Minibinder variants against an Oceanospirillum DUF3108 protein

The surface the binder covers on this DUF3108 domain-containing protein from Oceanospirillum is built mostly of beta strands, with loops and a little helix, and mixes aromatic, aliphatic, polar and charged side chains. Every structure and binding outcome described here is computed, not measured.

Target sequence: MPKLRLLPIILLMLWYKPALASSLALSPFEAVYRTTYNLGVSIDVKAQRSLSQKPDGTWVLDFHAKNWFAKIQQTSTFNWGEDNHLMPLLYRRYQSVFGNSKEQRVIFHWDNMQVTNDIDNKPWLMNILPGTQDLLSYQLKLRYDLQASPEQKDFVYEVADGGKVKTFTFRVIGEETINTPMGQLNSIKIESLRHSEKDVEHLIWLAKDWDNMLVRVEAVRKRDEEEPIVLHSATVNGIQMKGF

Starting binder, a helical miniprotein of 70 residues: MKTKVKEMIYAMFAFIFFQFHFTLSDEEYEENKEMIDSAAKLMVELADKGYTEEEIIEIVKEFIKDYEKR

This is the structural model for those sequences.
């Protein structure tokens, strides 16, 4: 019965295909974030984040913001692979405050498990662990790790930052519908322990229906003059996003 | 203190707050916060002495340049 030999192959193909379809695709996006700082007058701050793929197949995650006295731009260039494998290659940061600029680079050398930290042309080497991220790339990695492990509550990242490897911890605490300038969104709510050992510092909301795109960030111990950072507008694959 | 100087100071803190909660490292947050606190004190002193907005901006630019050399 030669037809019976095809069934095992078909079952293997079906078993592999759902996993690959659910985890592989990054989508280029552009997002605008806003916050307000209230000090008797409202002061608006706006920042932009984008993800694009270069012709050589590497990805670039960009963040930039500016106002009348300061500009910051950050980029992470990385390879993206199966099982949400994010391999950073180069992190760059440019900052100007009242015309006084700083440049920083973190260059990843995966063959030696090291990075070159370069601050204003003063480079030095630091050892890293497998899976180490940069200050932008861990944010993207979290979005996809949440999709790959929907029952997991705690997510931990080793991040190369300022010549140190730091541990950033995120804890899923629930889901809720939130109001945004784009409409209502179903969100995952997350606690961040980014800046302290065990104290929650931030609450983070990710849009479930938009590949866990960041939609709100708020400090747990916020000052009276502080407002949450909120996603104002977004496009994904050139399509303007709308909530319900 | 002049209203414009107050707005300048609060815009500096708003920018740091935004960057800290979005992308800044712990070290960069602390460095920027300390620098901005010091610059804000200088702006208040200059405003109380009657310096113009333009004069204050130029003096603070030099202060920040020198601060980063510390």
């Amino acid at each position: 019965m030669p037809k019976l030999r095809l069934l095992p192959i078909i079952l293997l193909m079906l078993w592999y295909k759902p996993a690959l379809a659910s985890s592989l695709a990054l989508s280029p996006f552009e997002a605008v974030y806003r916050t307000t700082y209230n000090l008797g007058v409202s002061i608006d701050v706006k920042a932009q984040r984008s993800l694009s793929q270069k012709p050589d197949g590497t990805w670039v995650l960009d963040f930039h913001a500016k106002n009348w006295f300061a500009k910051i731009q950050q980029t992470s260039t990385f390879n993206w692979g199966e099982d949400n494998h994010l391999m950073p290659l180069l992190y760059r940061r440019y900052q100007s405050v009242f015309g006084n600029s700083k440049e920083q680079r973190v260059i990843f050398h995966w063959d030696n498990m090291q990075v070159t930290n370069d601050i204003d042309n003063k480079p030095w080497l630091m050892n890293i662990l497998p899976g180490t991220q940069d200050l932008l790339s861990y944010q993207l990695k979290l979005r996809y790790d949440l999709q790959a492990s929907p029952e997991q509550k705690d997510f931990v990242y080793e991040v190369a930052d300022g010549g140190k490897v730091k541990t950033f911890t995120f804890r899923v605490i629930g889901e809720e519908t939130i109001n945004t300038p784009m409409g209502q969104l179903n969100s995952i709510k997350i606690e961040s322990l980014r800046h302290s050992e065990k104290d929650v510092e931030h609450l983070i909301w990710l849009a479930k229906d938009w590949d866990n795109m960041l939609v709100r960030v708020e400090a747990v111990r916020k000052r009276d003059e502080e407002e949450p950072i909120v996603l104002h507008s977004a496009t994904v694959n050139g399509i303007q996003m709308k909530g319900f | 203190m002049k209203t414009k100087v107050k707005e300048m100071i609060y815009a500096m803190f708003a920018f740091i707050f935004f960057q800290f909660h979005f992308t800044l490292s712990d070290e960069e947050y602390e460095e920027n916060k300390e620098m901005i606190d010091s610059a804000a004190k200088l702006m208040v002193e200059l405003a109380d002495k009657g310096y113009t907005e333009e004069e204050i901006i130029e003096i603070v630019k030099e202060f920040i340049k020198d601060y980063e050399k510390r």

The starting design is the first incumbent, the running best on which each variant is built and against which it is judged. It has no reliable placement on the target. All swaps are in the binder.

Variant 1, F22K+T23I, is predicted to impair binding. The swaps put a charge and a branched hydrophobic group at the end of helix 1. Neither design docks convincingly, so contacts cannot explain the result.

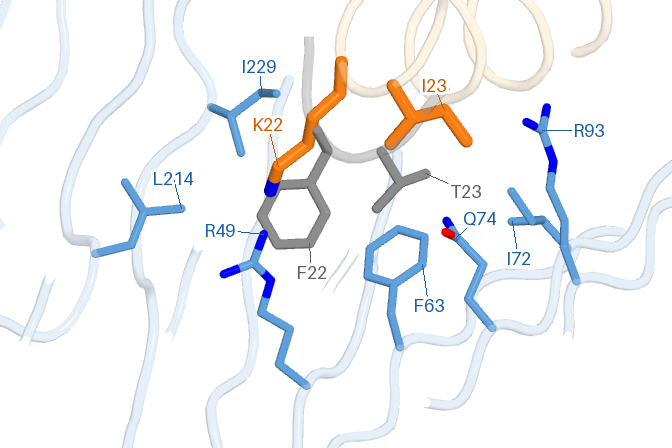
F22K+T23I, with old side chains gray, new ones orange, and target residues including Arg49, Phe63 and Ile72 blue. Here and below, any dashes link polar atoms that lie close in one sampled model; the description keeps to bonds found in a majority of the models.

Variant 2 carries H21S+D26N and is also predicted to impair binding. Helix 1 loses an imidazole ring and helix 2 a negative charge, and the placement stays uncertain.

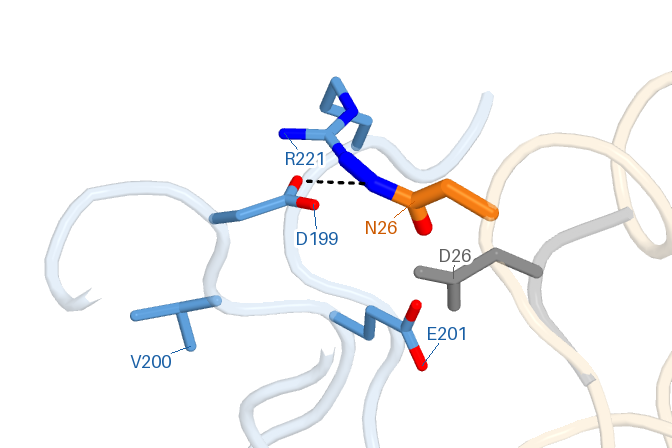
D26N with target Asp199, Glu201 and Arg221, the old binder overlaid on the new pose.

For variant 3, M8R+F18W, the prediction is impaired binding. Helix 1 gains a charge and a larger ring, but there is no dependable interface to interpret.

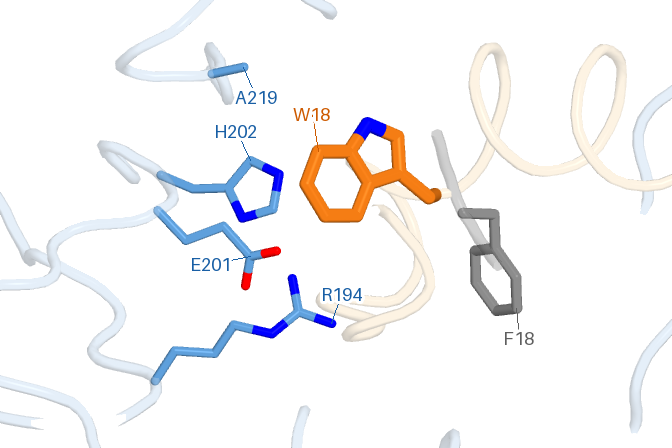
F18W with target Arg194, Glu201 and His202, the old binder overlaid on the new pose.

Variant 4, F15S+F17I+F22E, is predicted to impair binding. Stripping three aromatic rings from helix 1 may remove useful packing surface, though the pose is too uncertain to tell.

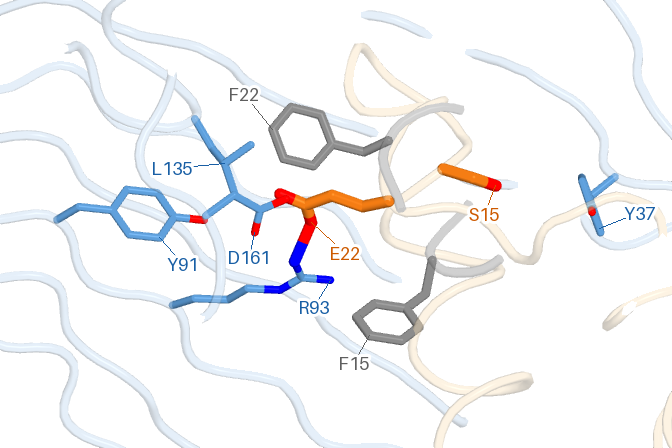
F15S+F22E with target Tyr37, Arg93 and Leu135, the old binder overlaid on the new pose.

The pair F17L+F22E, variant 5, is predicted to impair binding, again without a settled pose. Every variant that charges binder position 22 has fared worse, always alongside other swaps.

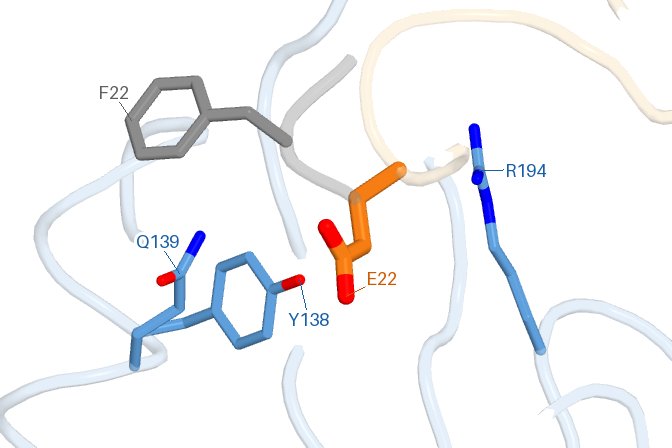
F22E with target Tyr138, Gln139 and Arg194, the old binder overlaid on the new pose.

Variant 6, F17K+E68Y, is predicted to improve binding greatly and becomes the incumbent. A credible pose now appears. In helix 1, binder Lys17 hydrogen bonds to target Thr35 and the Glu227 backbone while lying against Thr35 and Ile229. In helix 3, binder Tyr68 hydrogen bonds to target Gln95 and rests on Asn100, Ser101 and Lys102. Lysine plausibly suits its partly polar site because it offers both a hydrocarbon stem and a donor tip, but either swap could drive the gain.

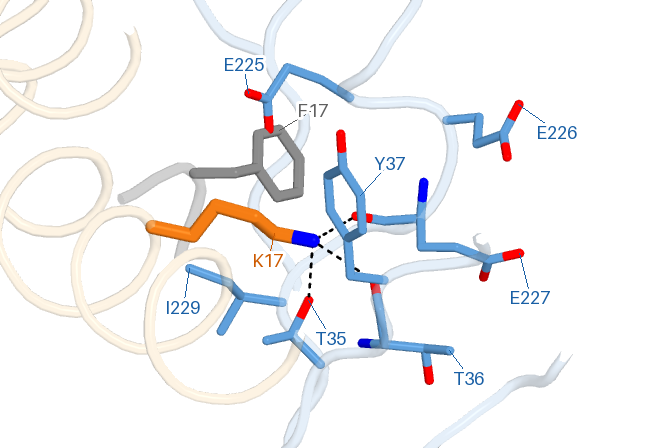
F17K with target Thr35, Glu226, Glu227 and Ile229.

Variant 7, K6W+E7M, is predicted to impair binding severely. Early in helix 1, binder Trp6 only grazes target Ile43, as the lysine did. Binder Met7 leans on the same isoleucine, whereas the glutamate brushed target Trp68. These modest changes do not explain so large a loss.

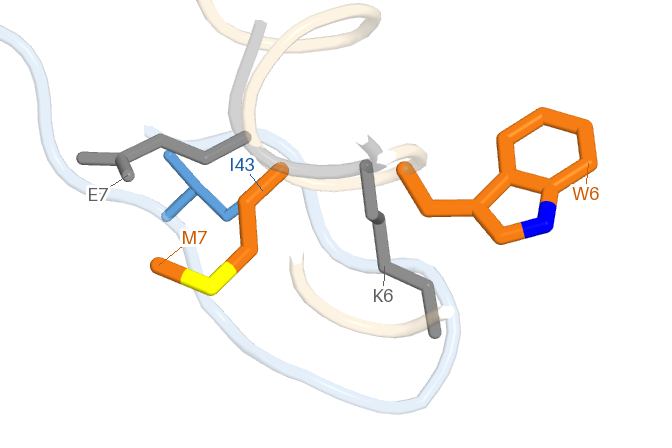
K6W+E7M with target Ile43, the old binder overlaid on the new pose.

With A11S+Q19V, variant 8 is predicted to improve binding by a wide margin, and both helix 1 swaps are carried forward. Binder Ala11 touched target Phe69; the serine meets Ile43 and hydrogen bonds to Trp68. Binder Val19 gives up the glutamine's hydrogen bonds to target Gln74, Gln95 and the Tyr94 backbone, keeping only the contact with Ile72. The pose shifts, bringing binder Met12 onto target Trp68 and Phe98, and binder Glu7 onto target Val41. A better seat for the helix may outweigh the lost hydrogen bonds.

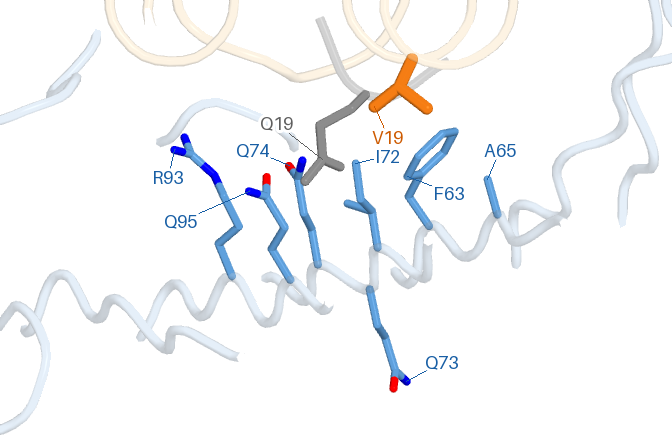
Q19V with target Ile72, Gln74, Arg93 and Gln95.

Variant 9, M8E+F18L+I64V, is predicted to impair binding sharply. Binder Glu8 puts a charge against target Trp68, where methionine offered a nonpolar surface. Binder Leu18 keeps most of the phenylalanine's strand contacts but loses target Arg34, and binder Val64 in helix 3 loses target Val97. A salt bridge that binder Lys17 makes to target Glu226 in the incumbent also breaks. Poorer hydrophobic packing is a likely cause.

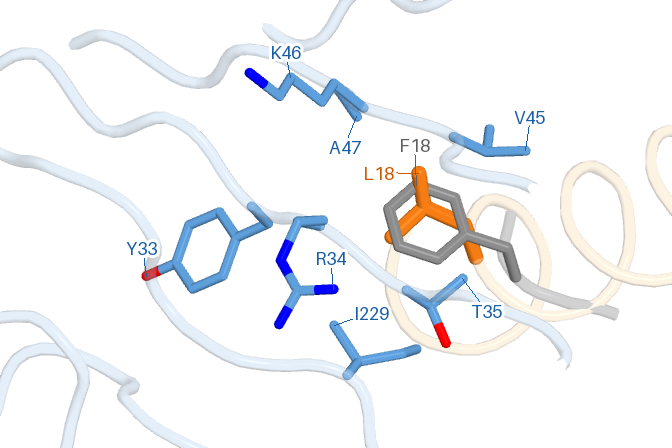
F18L with target Arg34, Thr35, Val45 and Ile229.

In variant 10, S11R+E31R+I64V is predicted to impair binding. Binder Arg11 lacks the serine's hydrogen bond to target Trp68. In helix 2, replacing binder Glu31 with arginine turns a salt bridge with target Lys102 into a meeting of like charges. Binder Val64 retains its packing here, so the arginines are the likelier culprits.

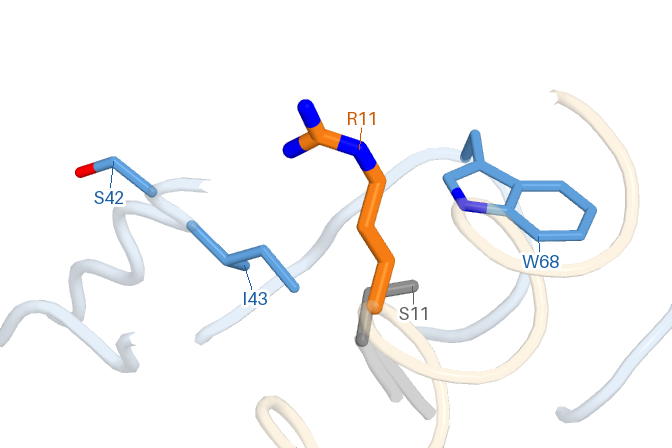
S11R with target Ser42, Ile43 and Trp68.

Variant 11 combines F18Y+V19F+V60Q and is predicted to impair binding. As the pose shifts, binder Phe19 takes over target Val45, Lys46 and Ala47 from position 18, where the tyrosine keeps only target Ile229. In helix 3, binder Gln60 still meets target Phe98, now with a polar side chain. The added bulk may push helix 1 out of its better seat.

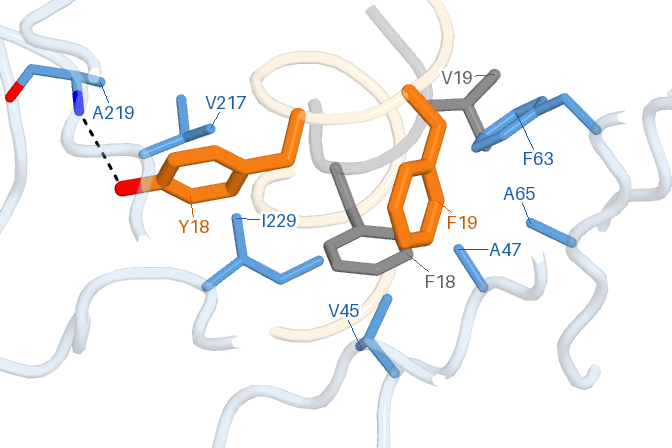
F18Y+V19F with target Val45, Ala47, Phe63 and Ile229.

Variant 12, L24Q+Y68T+R70Y, is predicted to impair binding greatly. Binder Thr68 makes a backbone hydrogen bond to target Lys102 but loses the tyrosine's packing and its bond to target Gln95. In the binder's loops, Tyr70 finds target Ile119, while position 24 has no stable partner before or after. The pose moves, and binder Asp26 loses its salt bridge with target Arg194. Threonine may be too short to hold helix 3 in place.

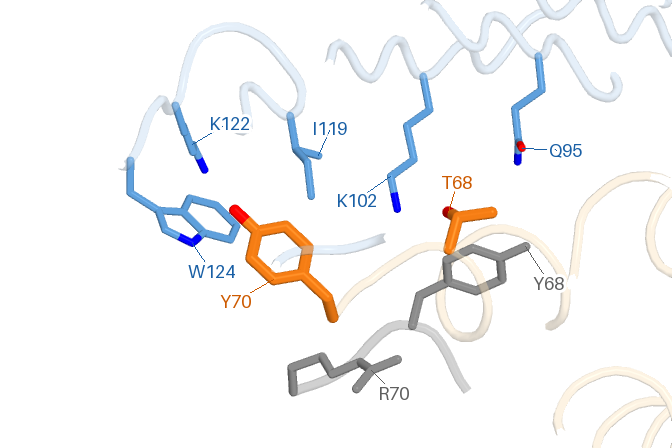
Y68T+R70Y with target Gln95, Lys102 and Ile119, the old binder overlaid on the new pose.

Variant 13, E28W+I57V+Y68M, is predicted to improve binding and takes over as incumbent. In helix 2, binder Trp28 gives up a salt bridge with target Arg93 but still lies against it, reaches Ile72 and hydrogen bonds to Gln95. Binder Met68 stays on target Asn100 and Lys102 without the tyrosine's bond to Gln95, and the shorter binder Val57 draws back from target Trp68 and Phe98. The indole, with its broad face and single donor, may more than repay these losses, though its effect is not isolated.

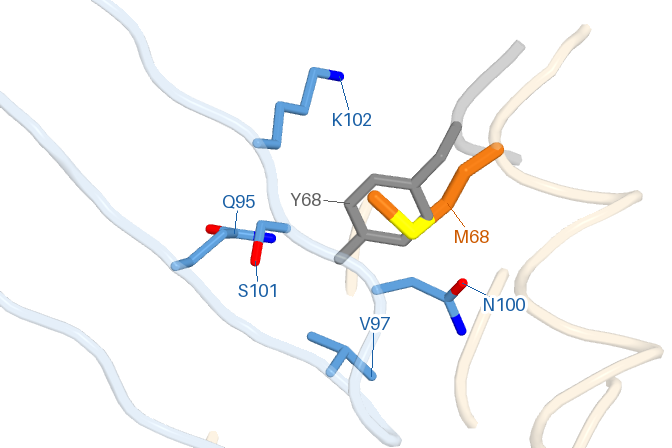
Y68M with target Gln95, Asn100 and Lys102.

For variant 14, M8L+M68Y, the prediction is impaired binding. Binder Leu8 remains on target Trp68, and binder Tyr68 regains its hydrogen bond to target Gln95. However, binder Lys61 and Ile64 both lose target Asn100, which may cost more than the restored bond provides.

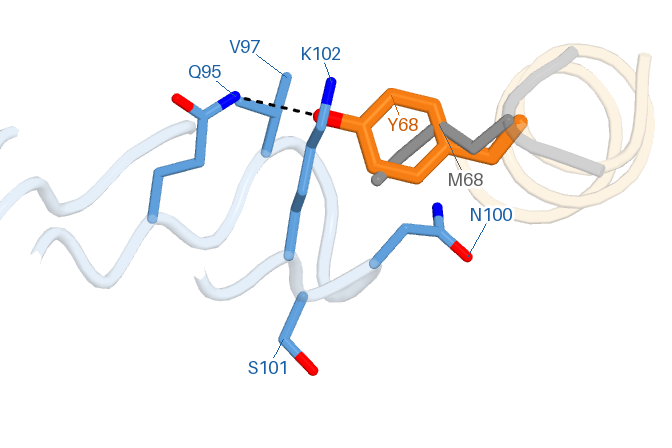
M68Y with target Gln95, Asn100 and Lys102.

Variant 15, W28F+I64V, is predicted to leave binding about unchanged, and the incumbent stays. Binder Phe28 covers target Ile72, Arg93, Gln95 and Val97 without a hydrogen bond, while binder Val64 keeps only target Phe98. This suggests that aromatic packing matters more at position 28 than the indole's donor.

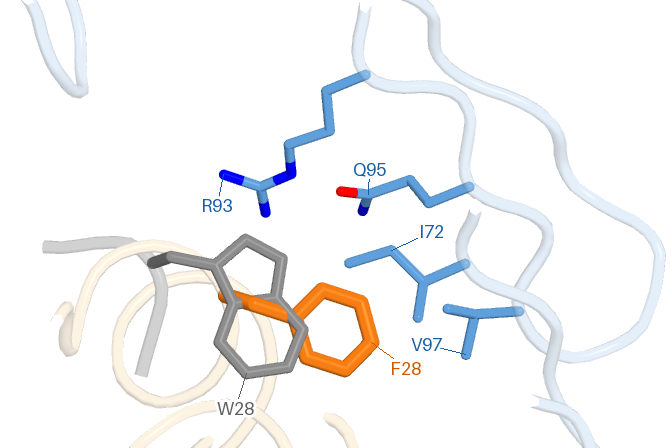
W28F with target Ile72, Arg93, Gln95 and Val97.

Variant 16, E7K+M8L+Y10L, is predicted to impair binding. All three helix 1 positions keep their partners, and binder Lys7 adds target Ile43, so local contacts offer little explanation. As in variant 14, which shares M8L, binder Lys61 and Ile64 lose target Asn100. That casts suspicion on the leucine at position 8 without proving it responsible.

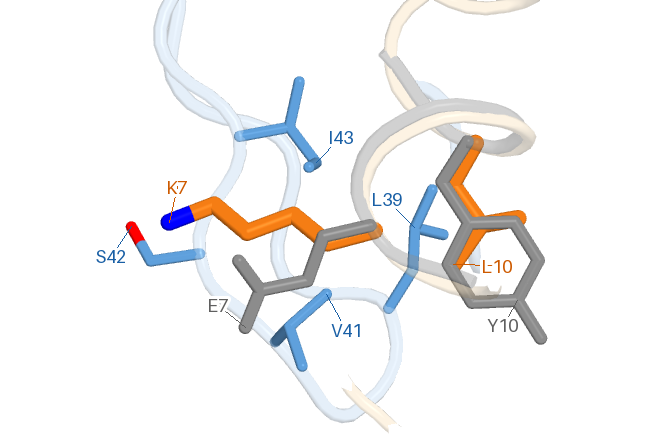
E7K+Y10L with target Leu39, Val41 and Ile43.

The best design overall is variant 13, which carries A11S+F17K+Q19V+E28W+I57V+E68M relative to the start. It is predicted to bind far better than the starting design, with a confidently modelled interface.

Final sequence: MKTKVKEMIYSMFAFIKFVFHFTLSDEWYEENKEMIDSAAKLMVELADKGYTEEEIVEIVKEFIKDYMKR

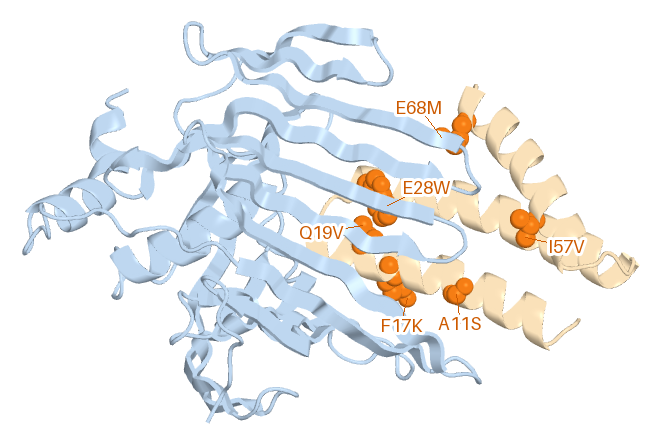
The final complex, with the target pale blue, the binder pale orange and side chains that differ from the start as orange spheres.

The predictions favor a largely hydrophobic helix 1 laid across the target's strands. Binder Phe15 sits by target Ala65 and Ile72, binder Phe18 by target Val45 and Ile229, and binder Phe22 by target Tyr33 and Phe63, while binder Met8 and Met12 meet target Trp68. Among these, the favored combination has a small hydrogen-bonding residue at binder position 11, lysine at 17 and a compact hydrophobic residue at 19.

Beyond helix 1, they favor an aromatic ring at position 28, nonpolar residues at 60 and 64 against target Phe98, and a long side chain such as methionine at 68. Acidic binder Asp26 and Glu27 complement target Arg194, Lys164 and Lys166. Judging from combined swaps, the changes to avoid are charge at binder positions 8 and 22, replacement of Phe18, bulk at 11 or 19, positive charge at 31, hydrophobic replacements at 6 and 7 together, and a short side chain at 68.